# Tuning a Minibinder Against a Peptidase C51 Domain-Containing Protein from Dictyobacter

The target is a Peptidase C51 domain-containing protein from Dictyobacter, and the sequence shown may be one domain of it.

Target sequence: MGNGAEWVGGAASNGWITSSEPNPYGPSIIVLQPYTQGASAYGHVGVVESGVSAASANANGVSVSNMNWNGGVGVISYWTFHPGAGVTFIWHP

Starting binder sequence: MKVILKEYTLEDKKEVKKEVKDDIKEFFESGKELAAFEFYDKDGKPVGFIIATKDKNISLFSKNGPPKSFKFEDSDLDKIDKFLDN

Nothing here was measured in a laboratory: the structures and the binding outcomes alike are computational predictions.

## 1. E33Y/F61Q/P67L

For the E33Y/F61Q/P67L variant, predicted affinity for the target fell far below that of the starting design, which remained the current lead. In that lead, the binder's F61, on strand 4, packed against the target's W16 and I90. Its P67, in a loop, lay against G10, A11 and N14 of the target, while E33 only grazed the target's P27. The model could not place the new side chains reliably, so their contacts are unknown. Exchanging aromatic F61 for polar glutamine may have cost hydrophobic contact, but three replacements came together and the loss cannot be assigned to one.

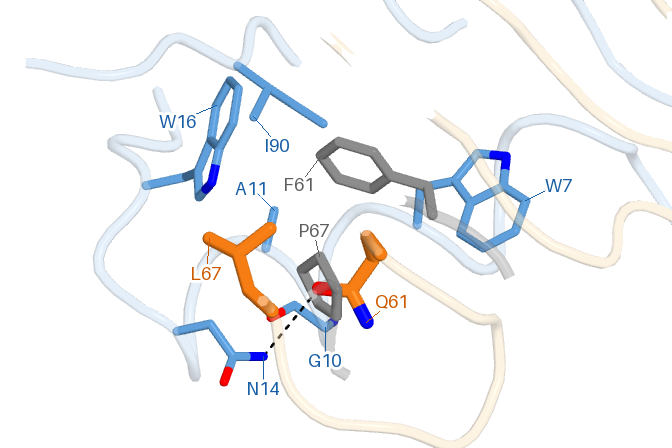
Close-up of P67L and F61Q, with the old side chains in gray, the new ones in orange and the target's W7, G10, A11, N14, W16 and I90 in blue. In every panel, a dashed line is a polar contact in that particular model; the discussion ignores those that don't recur across predictions.

## 2. K45E/K63A/P66E

Computationally, the binder carrying K45E/K63A/P66E bound about as well as the current lead, which stayed unchanged. All three positions are in binder loops. K45 had packed on the target's Y42, and E45 did the same despite its opposite charge. K63 had touched only the binder's own M1; the smaller A63 lightly met the target's E6 and W7. P66 had brushed G10 and N14, and E66 added a slight contact with S13. With so little contact changed, a level result is unsurprising, though opposing small effects could be hidden in the combination.

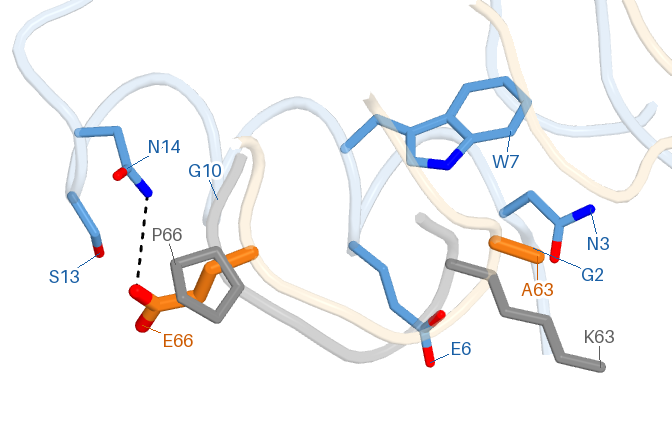
Close-up of K63A and P66E, with the target's G2, N3, E6, W7, G10, S13 and N14.

## 3. K45L

The model said K45L left the interface with the target intact, with no clear change from the current lead, which was kept. This variant tested position 45 by itself. The lysine's packing on the target's Y42 was replaced by leucine packing on the same tyrosine. Losing the positive charge made little predicted difference, perhaps because both side chains can offer a nonpolar surface to an aromatic ring.

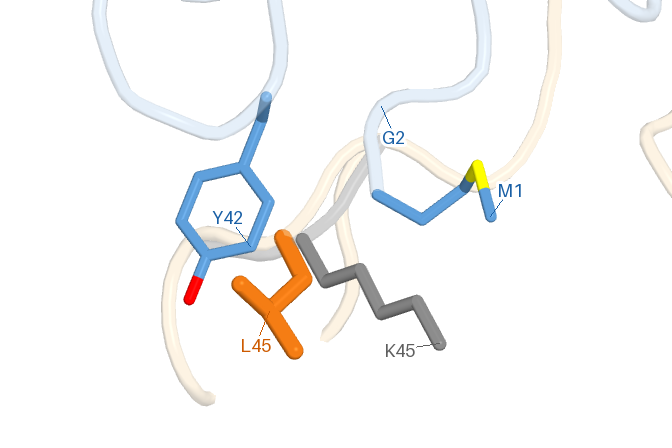
Close-up of K45L, with the target's M1, G2 and Y42.

## 4. E38R

The short version for E38R: likely worse binding than the current lead, so E38 was retained. This residue is on the binder's strand 2, where it made only slight contact with the target's V45. The replacement swapped a negative side chain for a longer, positive one, and the model did not settle on a dependable position for it. As a single replacement, it does show that arginine was unfavorable here in the prediction. The faint original contact does not explain why.

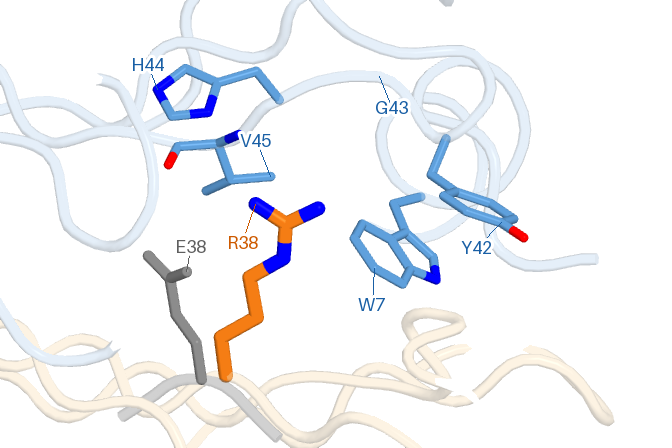
Close-up of E38R, with the target's W7, Y42, G43, H44 and V45.

## 5. E7S

For the E7S variant, predicted affinity for the target stayed level with the current lead, which was not replaced. On strand 1, the side chain of E7 had packed on the target's M67 and hydrogen-bonded to both N68 and the backbone of G74. The shorter S7 kept the M67 contact but lost both hydrogen bonds. Elsewhere, the binder's M1 gained packing on the target's E49, and the backbone of S62 gained a hydrogen bond to W7, while P67 lost its contact with N14. These gains may have offset the losses.

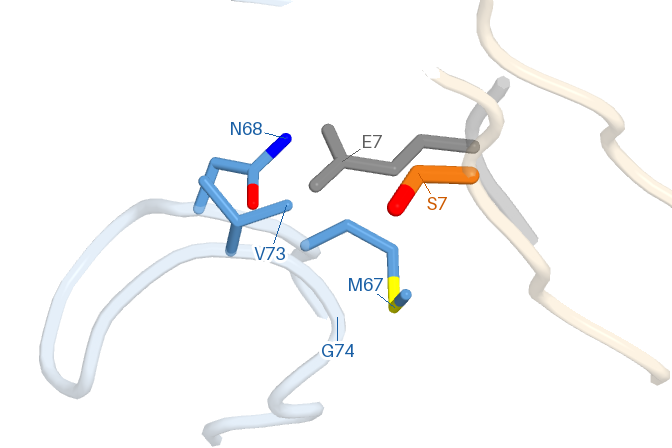
Close-up of E7S, with the target's M67, N68, V73 and G74.

## 6. M1K/E33Y/F49S

Computationally, the binder carrying M1K/E33Y/F49S bound unfavorably compared with the current lead, which therefore stood. M1, in a loop, had packed on the target's Y78, E33 had skimmed P27, and F49, on strand 3, had packed on W7. None of the three new side chains had a trustworthy predicted position. Serine is much smaller and more polar than phenylalanine, so weaker packing against W7 is a plausible contributor. The variant does not separate that effect from the other two replacements.

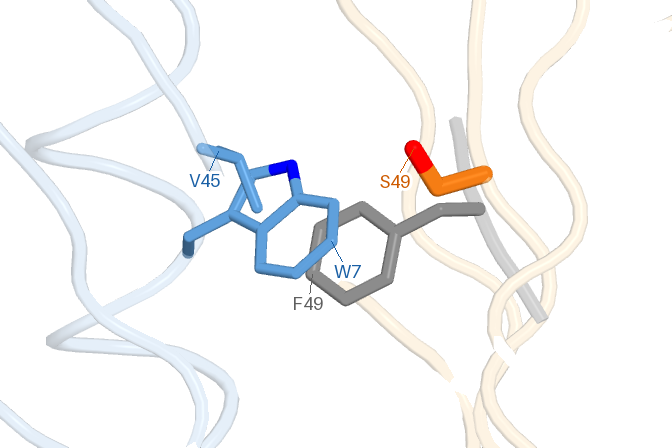
Close-up of F49S, with the target's W7 and V45.

## 7. E33W/L34N/E38I

The model said E33W/L34N/E38I weakened the interface with the target, so the current lead was kept. These neighboring positions lie in a loop and on strand 2 of the binder. L34 had packed on the target's P27 and V47, whereas E33 and E38 had made only light contact with P27 and V45. The new contacts could not be resolved. Polar asparagine may have suited the nonpolar P27 and V47 less well than leucine, but the tryptophan and isoleucine arrived at the same time.

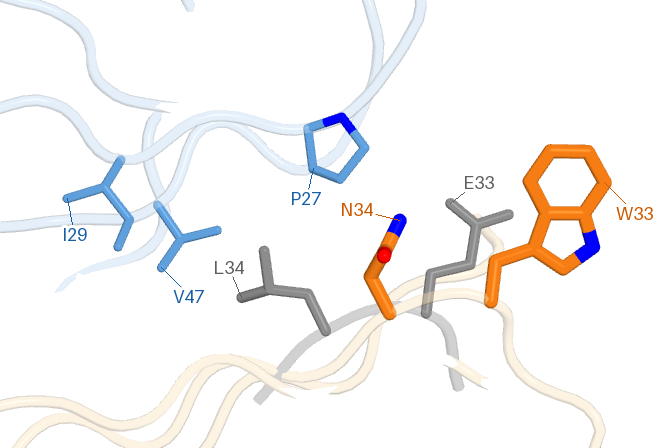
Close-up of L34N and E33W, with the target's P27, I29 and V47.

## 8. P66A

The short version for P66A: likely no change from the current lead, which went forward as it was. This loop proline had touched the target's G10 and N14 only lightly, and the smaller alanine had no lasting contact with the target. Little was there to lose, which may be why the predicted effect was negligible. This single replacement suggests that the proline's own contacts matter little.

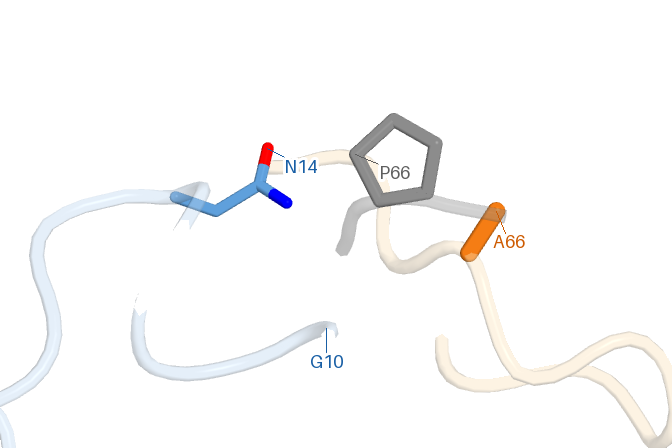
Close-up of P66A, with the target's G10 and N14.

## 9. E38L/K45E/N57D

For the E38L/K45E/N57D variant, predicted affinity for the target fell below that of the current lead, which was retained. In the lead, E38 lightly touched the target's V45, K45 packed on Y42, and N57, on strand 4, grazed H92. The replacements had no reliable modelled positions. K45E had already appeared in a variant that held level, but that does not settle whether E38L, N57D or the combination caused this loss. The contacts leave the question open.

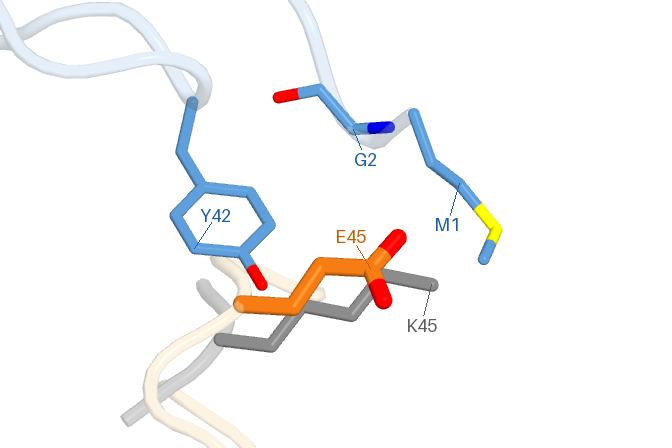
Close-up of K45E, with the target's M1, G2 and Y42.

## 10. K6D/L34K/P46L

Computationally, the binder carrying K6D/L34K/P46L bound far less favorably than the current lead, which remained in place. K6, on strand 1, had slightly touched the target's M67. L34 had packed on P27 and V47, and P46, in a loop, on Y42. The model gave no dependable placement for the new side chains. Putting a charged lysine where leucine had met nonpolar residues may have hurt, but the large loss belongs to all three replacements together.

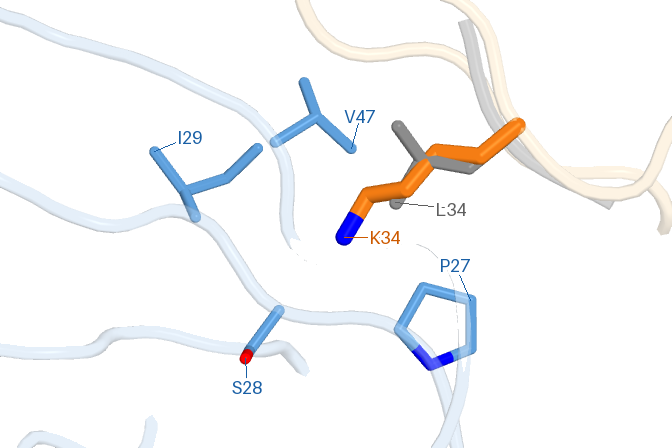
Close-up of L34K, with the variant laid onto the earlier design's pose, and the target's P27, S28, I29 and V47.

## 11. E7K/G48K/N64L

The model said E7K/G48K/N64L weakened the interface with the target, leaving the current lead unchanged. E7 had packed on the target's M67 and hydrogen-bonded to N68 and to the backbone of G74. G48, on strand 3, had lightly touched W7, while N64, in a loop, had no steady contact. Where the new side chains went is uncertain. E7K reversed a charge and G48K added a large side chain where there had been none, but neither can be singled out as the cause.

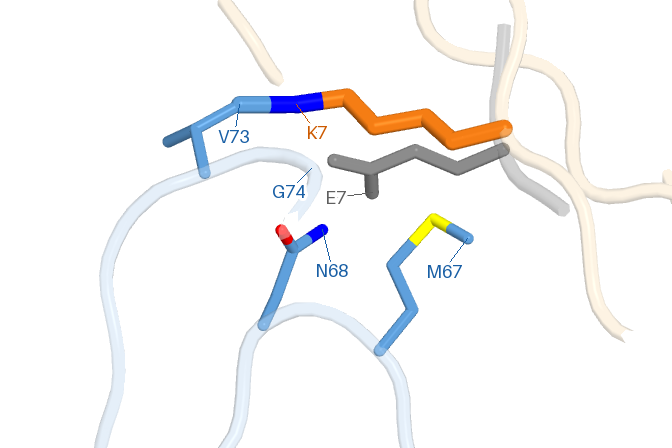
Close-up of E7K, with the target's M67, N68, V73 and G74.

## 12. F49L/S59V/P67Y

The short version for F49L/S59V/P67Y: likely better binding, and all three replacements were carried forward in a new current lead. L49 kept the packing on the target's W7 and added V45. V59, on strand 4, still packed on W16. Y67 met E6, W7 and G10, where P67 had met G10, A11 and N14. The binder's F61 lost its packing on W16 and I90, so the change was not all gain. The wider contacts of L49 and the aromatic Y67 may have helped, but the variant isolates neither.

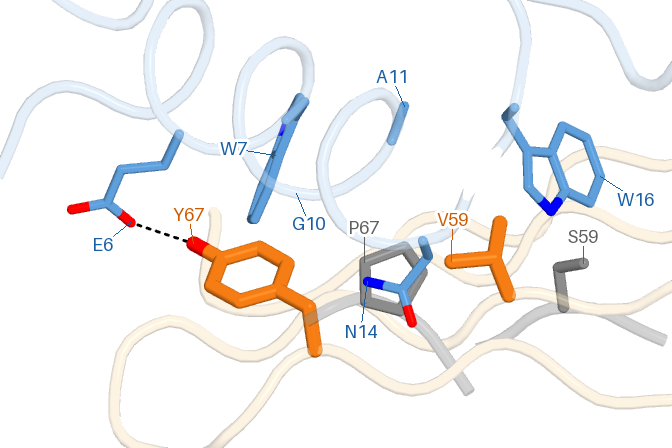
Close-up of P67Y and S59V, with the target's E6, W7, G10, A11, N14 and W16.

## 13. T53D

For the T53D variant, predicted affinity for the target rose relative to the current lead, and D53 was carried forward. T53, on strand 3, had packed on the target's W16. D53 touched W16 only lightly but also reached H92, and elsewhere the binder's V3 gained packing on P27. An acidic side chain can suit a nearby histidine, which may partly explain the gain. Because this was a single replacement, the predicted benefit can be credited to it in this background.

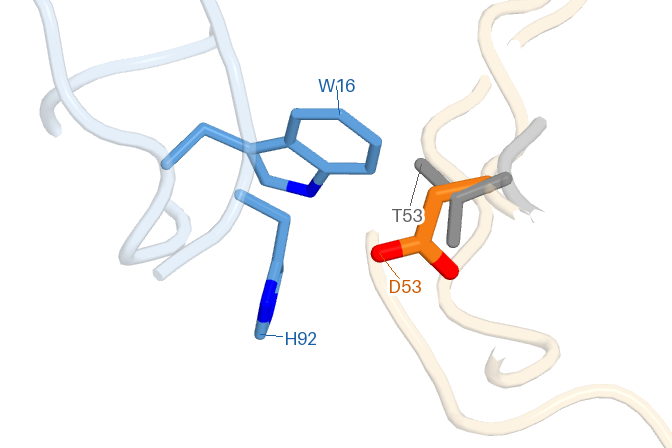
Close-up of T53D, with the target's W16 and H92.

## 14. K6Y/P46Y/S62V

Computationally, the binder carrying K6Y/P46Y/S62V bound far less favorably than the current lead, which was kept. Y6 still only grazed the target's M67, and V62 still only grazed W7, as K6 and S62 had. The clearest shift was at position 46: P46 had packed on Y42, whereas Y46 packed on W7 and V45. The bulkier tyrosine may have disturbed the loop's original fit, but the listed contacts do not explain so large a loss.

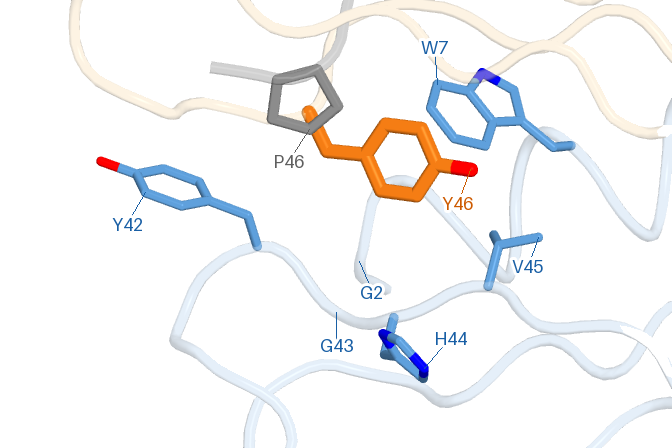
Close-up of P46Y, with the target's G2, W7, Y42, G43, H44 and V45.

## 15. E7D/V59S/Y67P

The model said E7D/V59S/Y67P strengthened the interface with the target, and this variant became the current lead. It introduced D7 and restored the starting residues at 59 and 67. D7 kept its packing on the target's M67 and its hydrogen bond to N68, but not the one to G74's backbone. S59 replaced V59's packing on W16 with a hydrogen bond. P67 lost Y67's contacts with E6 and W7, and only brushed G10 and N14.

Elsewhere, L34 gained packing on W16, A36 on I29 and E38 on V45. L49 lost V45, and S69 lost hydrogen bonds to N14 and W16. The new strand 2 contacts may have outweighed these losses, but no single replacement can take the credit.

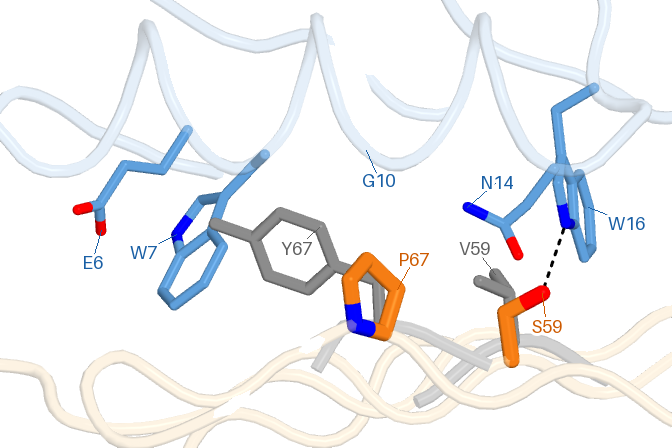
Close-up of Y67P and V59S, with the target's E6, W7, G10, N14 and W16.

## 16. S69N

The short version for S69N: likely worse binding than the current lead, so S69 stayed. S69, on strand 5, had packed on the target's N14 and hydrogen-bonded to it. N69 kept the packing but lost the hydrogen bond. K6 gained packing on M67, while D7 lost its hydrogen bond to N68 and K63 its salt bridge with E6. The loss of these polar contacts may account for the decline, with asparagine's larger size a possible factor.

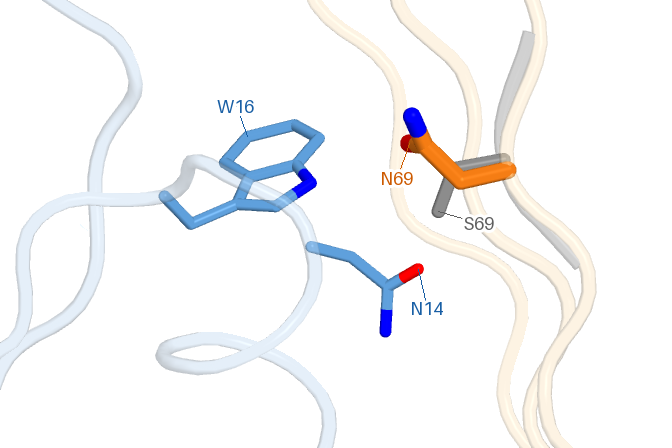
Close-up of S69N, with the target's N14 and W16.

## The Overall Best

The best design was the E7D/V59S/Y67P variant, predicted to bind far better than the starting design. It differs from that start at three positions: E7D, F49L and T53D.

Final binder sequence: MKVILKDYTLEDKKEVKKEVKDDIKEFFESGKELAAFEFYDKDGKPVGLIIADKDKNISLFSKNGPPKSFKFEDSDLDKIDKFLDN

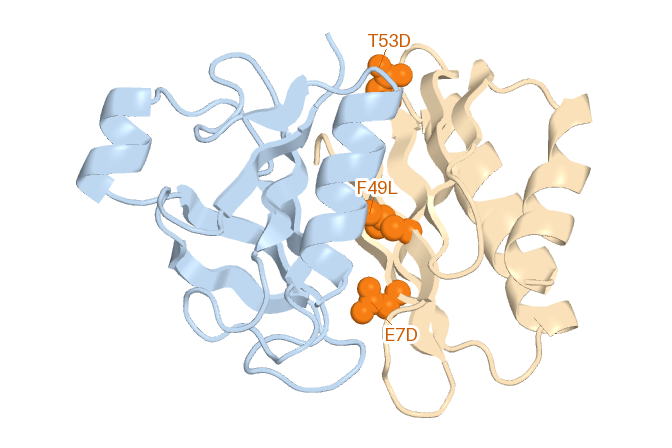
The whole final complex, with the target in pale blue, the binder in pale orange and the side chains that differ from the start as orange spheres.

## What This Target Wants from a Binder

The predictions favor a nonpolar core with polar contacts around it. In the final model, the binder's V3, L5, L34, A36, L49 and I51 pack against target residues including W7, W16, P27, I29, V47 and M67. Leucine suits position 34; asparagine and lysine there appeared only in losing combinations. At 49, leucine came with a gain and serine with a loss, though never alone.

Aspartate at 53, beside the target's H92, has the clearest support, as a single replacement. Position 7 tolerated serine, and aspartate there joined a winning combination. A small serine at 69 is favored over asparagine for its contact with N14. Glutamate at 38 is also worth keeping: arginine alone was unfavorable, and isoleucine and leucine appeared only in losing combinations.

Positions 45 and 66 look more forgiving, since K45L and P66A each changed little. Position 67 is less settled: proline and tyrosine both featured in improved variants, while leucine appeared in a much weaker one. The predictions advise caution at 46, where leucine and tyrosine each accompanied large losses, though neither was tested alone.